# Side-chain edits in a minibinder against Hsp90

The binder covered a mixed surface of helices and loops on the molecular chaperone Hsp90 from Negativicutes. Leucine, methionine, valine, phenylalanine and cysteine gave this surface a nonpolar patch, while charged side chains and backbone groups offered polar partners.

Target sequence: MTRKDMEKVVQDMIAAKSCYPVLRARGEEWLNAGDTDTEEAAWKKLVAQAKVDIMPIDDLISFAASETGAKVLGKEGAEMLLKHAQAIKAQGAEYCDCPACKGAAIVIEYENLYD

Starting binder, 65 residues: QSSEERKRLMTAFFSELEKNLDSEESVENRIADFLKTLSGMTLEPKIMAFKHYQHMIAKVKAANQ

In silico complex, binder last:
Amino acid sequence: MTRKDMEKVVQDMIAAKSCYPVLRARGEEWLNAGDTDTEEAAWKKLVAQAKVDIMPIDDLISFAASETGAKVLGKEGAEMLLKHAQAIKAQGAEYCDCPACKGAAIVIEYENLYD
Amino acid sequence: QSSEERKRLMTAFFSELEKNLDSEESVENRIADFLKTLSGMTLEPKIMAFKHYQHMIAKVKAANQ
């Protein structure tokens, strides 16, 4: 994994509708820190934020199956989300499959980019 | 409502909600009421809404410690 390859991953992650504002800001900071003495520090902050924001698949399932999920999303919306989350878990997913979480998982996998 | 308009409306709503986080029940009700005003929501907007909900509830819990 090169920095240039990771730049594409981060660009796709922060462009996602599901990307939290703080995670997007950390991604932008790292992308802008290239070839500066702050680059590694910005990377560490990005990795830390990705670990905070990434959604474990069981958390998604629990919410979608809960009374709170049905209240917030409506019964049909919660059922749609639950069926989706259960299907991807059965296929081996550890995390939500939204574009932001896909990018966060890659960022976390390569947290030692500067080692 | 177009997909882009829904995103804009959701962003504006959650930004204003974050300014006044009173209780878990109130936040849940306000989010639920807002989402009922949107049409054509597919899977990704629902995930986005859940992620915002989780963030807001965590802030309410932290403030009430």

At the start, the binder's third helix laid L43, I47, F50 and Y53 across target residues including M55, F63, L81 and C98. Its second helix met target K71 and V72, and its first reached target K17. All structures were generated by modelling and all effects on binding were predicted from them, so nothing here was measured.

Each variant was made from the best design so far, called the reference, and compared with it. Edits were carried forward only when the variant ranked higher.

## K51Q

K51Q, in the third helix, scored below the reference. The lysine had rested against target Y20 and M55, with hydrogen bonds to the S18 backbone and, from its own backbone, to Y20. Glutamine is shorter and uncharged, and may not have sustained that arrangement, but the variant could not be placed reliably on the target.

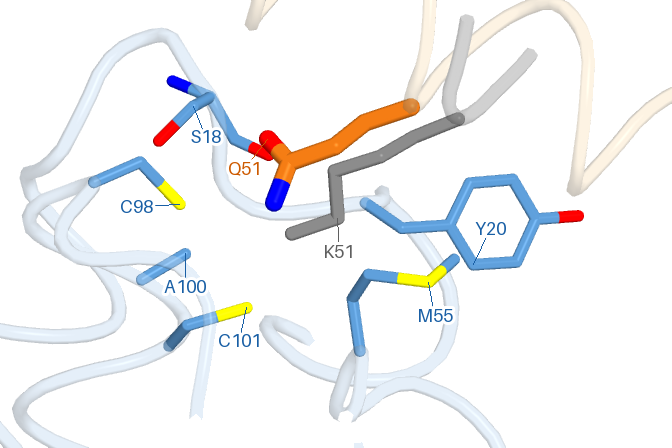
K51Q near target S18, Y20 and M55, with the old side chain in gray, the new one in orange and target residues in blue. Throughout, dashed lines are the polar contacts of just the one model drawn; the description keeps to bonds found in a majority of the models.

## I31K

I31K, in the second helix, was predicted to bind more weakly. The isoleucine had only grazed target V72, and the variant's position was uncertain, so the contacts explained little. A charge in place of a nonpolar side chain may have disturbed the binder's own packing.

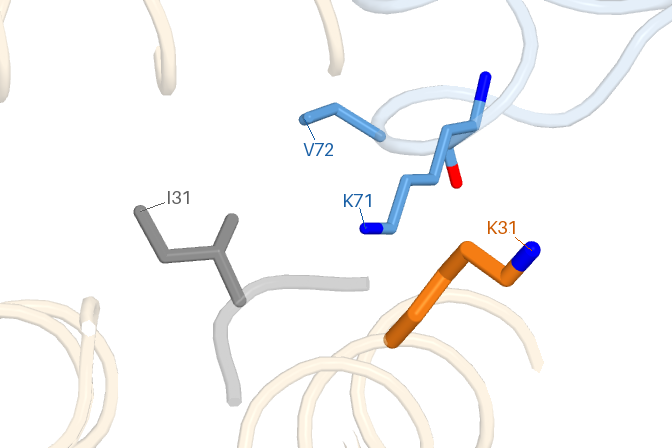
I31K beside target K71 and V72, with the variant overlaid on the earlier design's pose.

## Y53D

The calculation strongly disfavored Y53D in the third helix. The tyrosine had lain against target F63, T68 and V72. No dependable model of the new complex emerged, but a small, charged aspartate would be a poor substitute for an aromatic ring on this largely nonpolar surface.

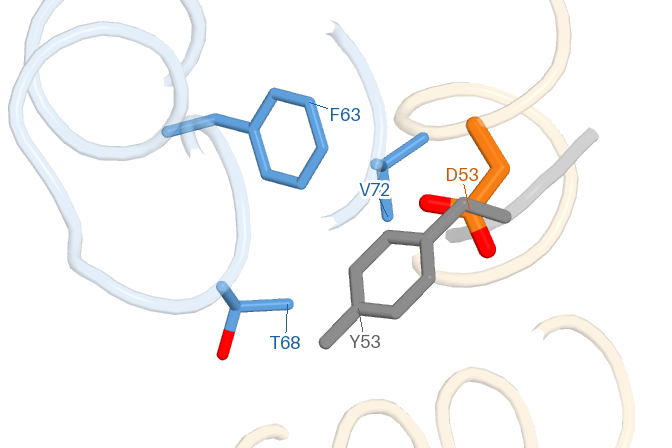
Y53D with target F63, T68 and V72.

## I47V

I47V, also in the third helix, ranked lower. Isoleucine had fitted against target L81, C96 and C98. Valine keeps the branching but is one carbon smaller, so it probably filled the space less well, although its placement was too uncertain to confirm this.

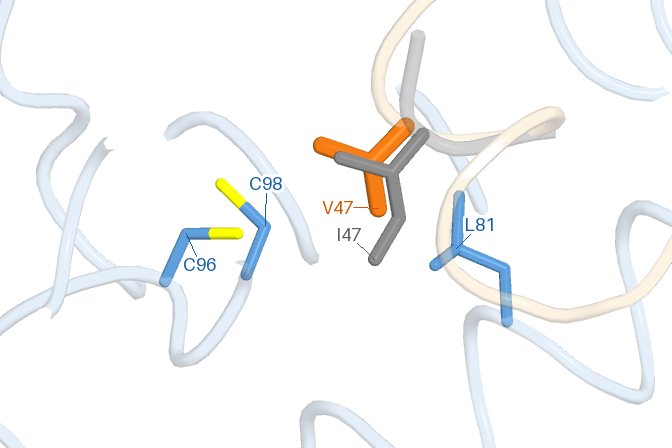
I47V among target L81, C96 and C98.

## K51T

K51T brought a predicted loss. As with glutamine, the modelling left it unclear what became of the lysine's contacts with target S18, Y20 and M55. Threonine has much less reach and is less suited to a helix, and either property could have contributed.

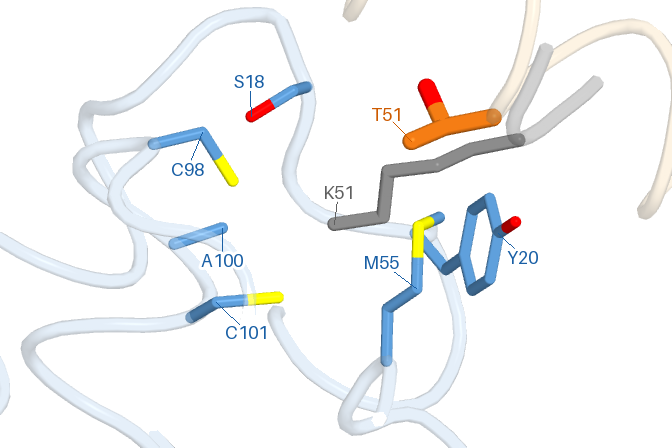
K51T near target S18, Y20 and M55.

## Q54R

Q54R, in the third helix, scored far above the starting design and became the reference. Glutamine had made only glancing contact with target Y20 and M55. Arginine packed against M55 and formed a salt bridge with target D59. Its length likely served both purposes, supplying a nonpolar stem and carrying a positive tip to an acidic partner.

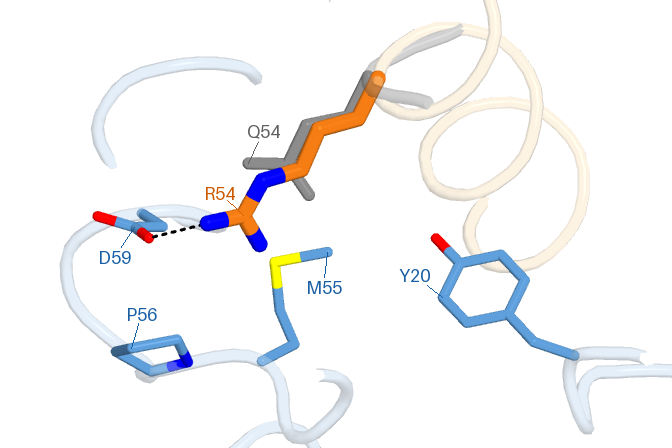
Q54R with target Y20, M55, P56 and D59.

## L35A

L35A, in the second helix, ranked far lower than the new reference. Leucine had packed against target V72, which alanine scarcely reached. Binder I31 gained contact with V72, but binder A32 lost it, and binder L43 left target M80. The shorter side chain apparently loosened packing beyond its own position.

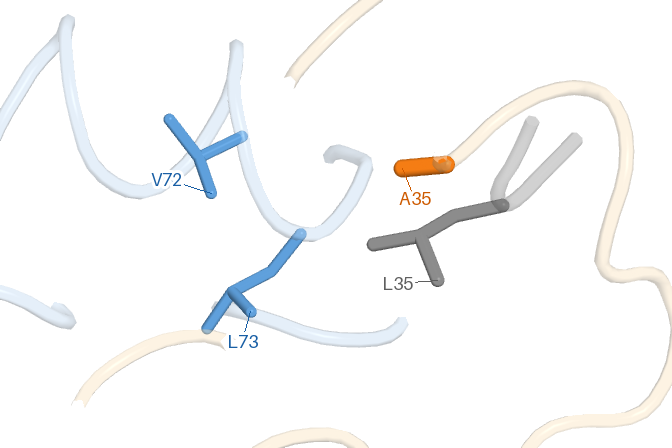
L35A beside target V72 and L73.

## A49R

A49R, in the third helix, was predicted to bind much more weakly. Alanine had just brushed target L73, and the variant had no trustworthy placement. A long, charged side chain may have been hard to accommodate there, since a residue with little contact can still have little room.

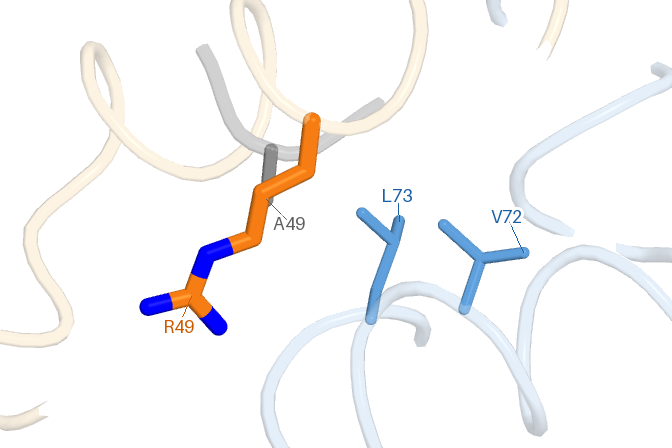
A49R beside target V72 and L73.

## K51Q alongside R54

K51Q, now made with R54 present, gave a large predicted gain and was carried forward. Glutamine gave up the hydrogen bonds to target S18 and Y20, packed against Y20 and M55, and bonded to the backbone of target D53. Elsewhere, binder S3 gained a hydrogen bond to target K17 and binder I31 met target V72, while R54 lost its salt bridge.

The same edit had ranked lower in the starting design, which differed only at position 54. Arginine may have steadied this part of the helix enough for glutamine to reach a new partner.

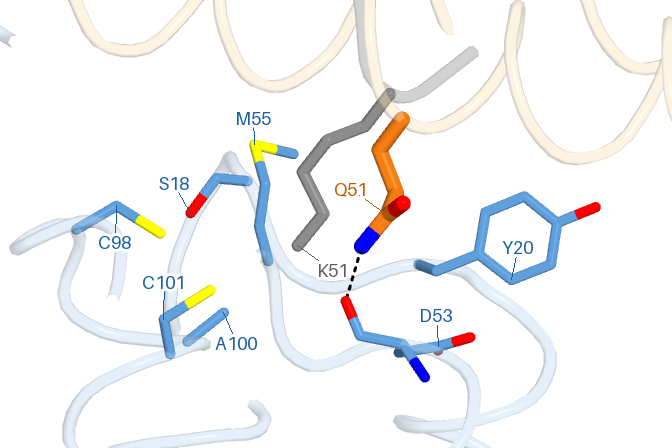
K51Q with target S18, Y20, D53 and M55.

## T42D

T42D, in the loop before the third helix, scored below the reference. Threonine had no consistent target contact, and aspartate only skimmed target M80. Packing was lost between binder K7 and target K17, and between binder E44 and target P99. The added charge found no partner, which may have left those losses uncompensated.

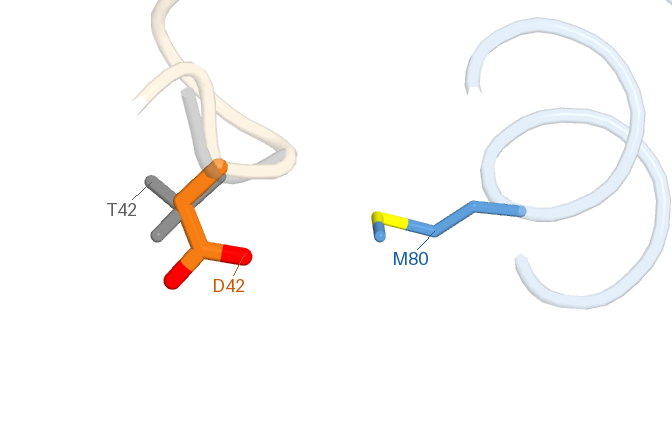
T42D near target M80.

## I47T

A large predicted loss followed I47T. Isoleucine had touched target M55, L81, C96 and C98, whereas threonine retained only C98. Hydrogen bonds from binder S3 and E44 to target K17 also disappeared. Together with the valine variant, this suggested that the site needed isoleucine's full nonpolar bulk.

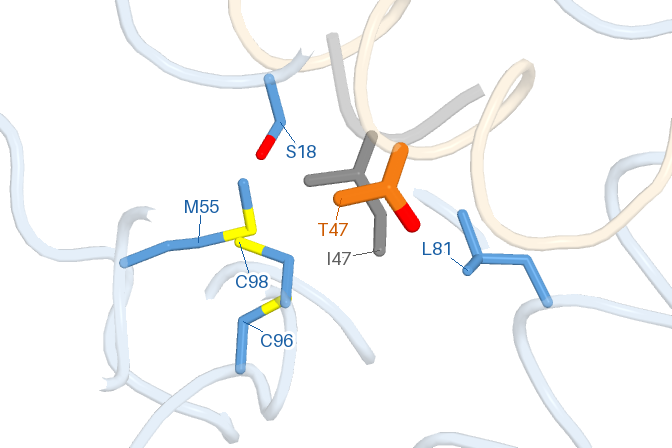
I47T among target M55, L81, C96 and C98.

## Y53F

Y53F was strongly disfavored by the calculation. Phenylalanine kept the ring's contacts with target F63 and T68 and added V72, so local packing did not explain the result. Farther away, binder E44 lost its hold on target S18, and binder L43 on target M80. Removing the hydroxyl may have subtly changed how the helix sat.

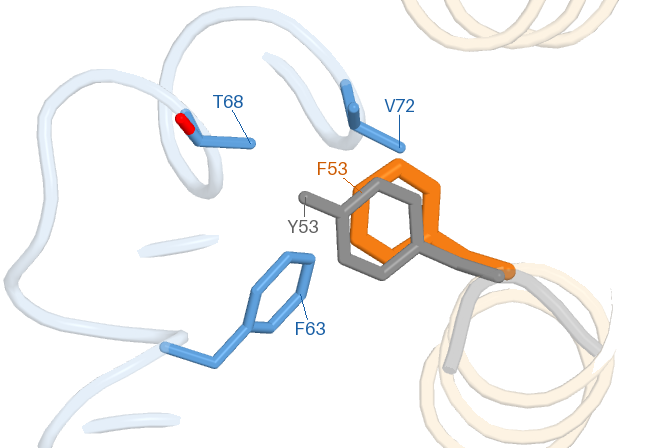
Y53F with target F63, T68 and V72.

## Q51M

Q51M scored far below the reference. Methionine packed against target S18, M55, C98 and C101, but gave up glutamine's contact with Y20 and its hydrogen bond to the D53 backbone. Binder S3 and E44 also lost hydrogen bonds to target K17. Nonpolar packing seemed unable to replace the directional bond of an amide.

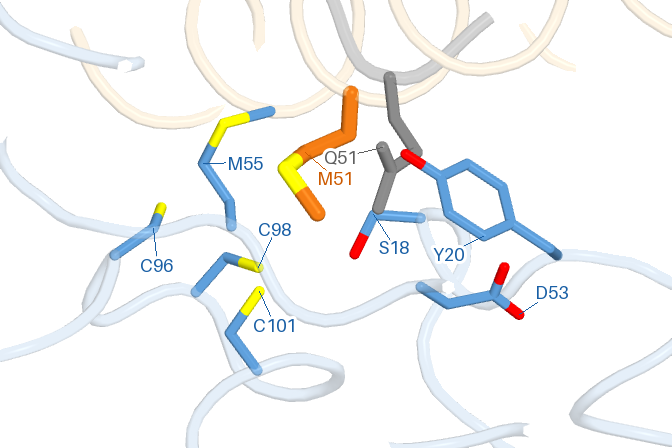
Q51M with target S18, Y20, D53, M55, C98 and C101.

## L35G

L35G ranked far lower. Glycine made no lasting target contact where leucine had met target V72, and binder A32 moved from V72 to target K71. As with alanine, missing bulk was the likely cause, and glycine's flexibility could also have weakened the helix.

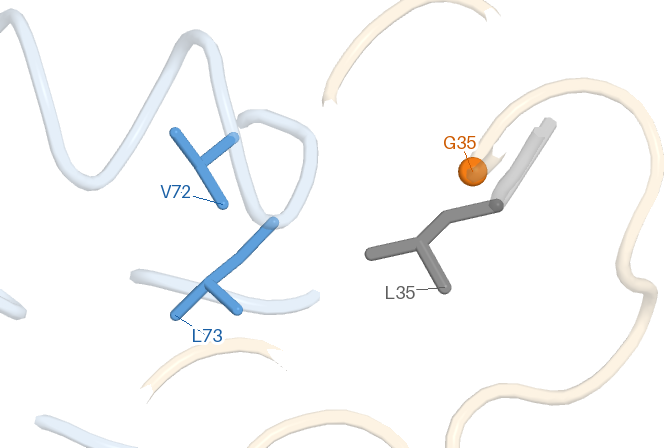
L35G beside target V72 and L73.

## K46Y

K46Y, in the third helix, was predicted to bind more tightly and joined R54 and Q51 in the reference. Tyrosine preserved the lysine's contacts with target L73 and G77 and extended them to M80, while binder L35 switched from target V72 to L73. A broad ring plausibly suited this spot because the target's glycine leaves room between nonpolar neighbors.

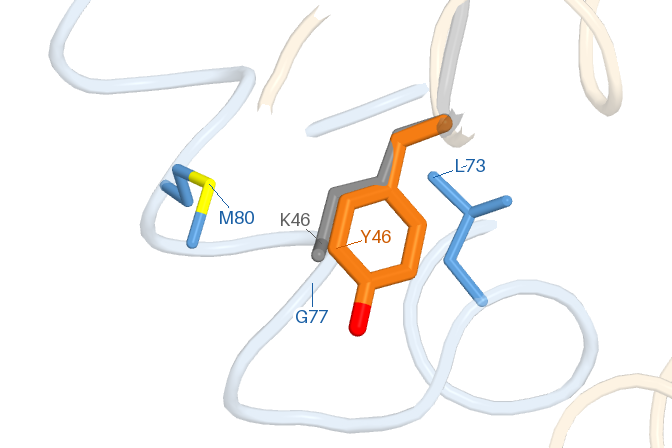
K46Y with target L73, G77 and M80.

## R54M

R54M produced a large predicted loss. In this reference, arginine had packed against target M55 and hydrogen-bonded to the backbone of target D53. Methionine held no stable contact, the binder shifted, and binder S3 and E44 lost hydrogen bonds around target K17 and S18. Arginine's polar tip therefore appeared to matter even without the earlier salt bridge.

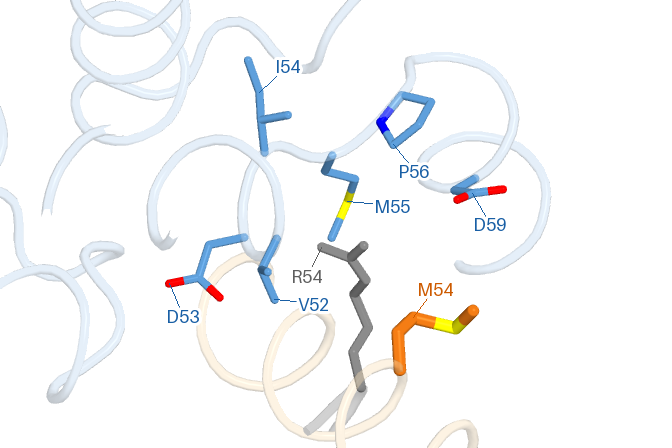
R54M near target V52, D53, M55 and D59.

## K7Y, T42D and P45D

K7Y in the first helix, T42D in the loop and P45D in the third helix together ranked higher, and all were kept. Binder K7 had sat close to the like charge of target R24. Tyrosine instead hydrogen-bonded to R24 and packed against target K17. Binder T42 had only grazed target M80 and P45 had lacked a steady partner, whereas both aspartates formed salt bridges with K17.

Better charge matching was a plausible reason, although binder R6 now lay near K17 and binder E44 lost its bond to that residue's backbone. No single edit could be credited, and T42D alone had scored below an earlier reference.

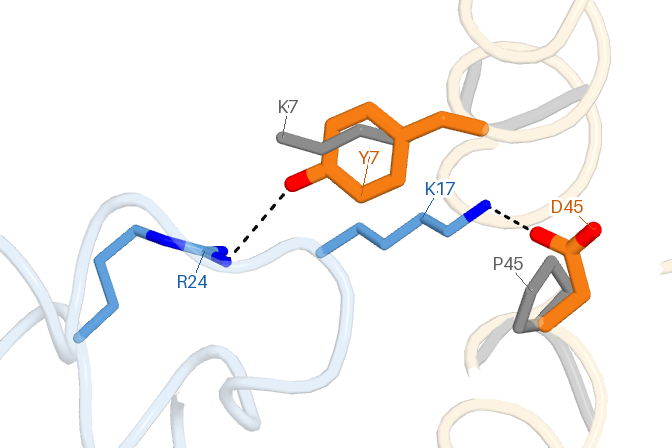
K7Y and P45D with target K17 and R24.

## The resulting design

The best design carried K7Y, T42D, P45D, K46Y, K51Q and Q54R. It ranked far above the start, and its interface was modelled with confidence.

Final sequence: QSSEERYRLMTAFFSELEKNLDSEESVENRIADFLKTLSGMDLEDYIMAFQHYRHMIAKVKAANQ

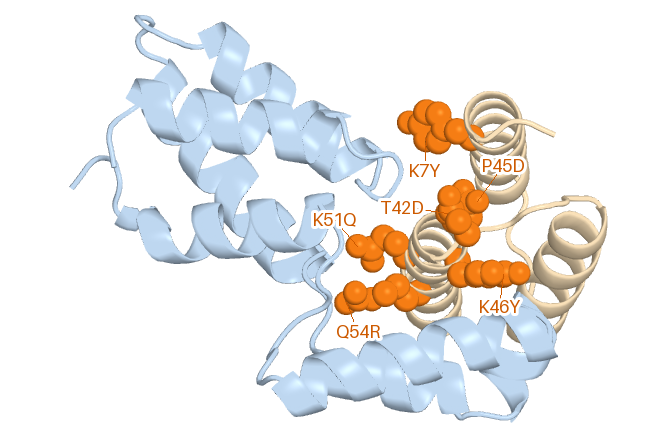
The whole final complex, with the target in pale blue, the binder in pale orange and side chains that differ from the start as orange spheres.

## What this target wanted from a binder

The predictions favored substantial side chains over the nonpolar patch: isoleucine at binder position 47 against target L81, C96 and C98, leucine at 35 by target V72 and L73, and tyrosine at 46 over target G77 and M80. Binder position 53 favored tyrosine even over phenylalanine. Binder L43 and F50 also lay on this patch, but were never varied.

Around the patch, the calculation preferred polar groups that could reach partners. Binder R54 and Q51 both bonded to the backbone of target D53, with glutamine favored only once the arginine was present. Near the positive target residues K17 and R24, binder Y7, D42 and D45 were favored as a set.

The predictions argued against smaller side chains at binder positions 35 and 47, lysine at 31, arginine at 49, aspartate at 53, threonine at 51, and methionine in place of the hydrogen-bonding residues at 51 and 54.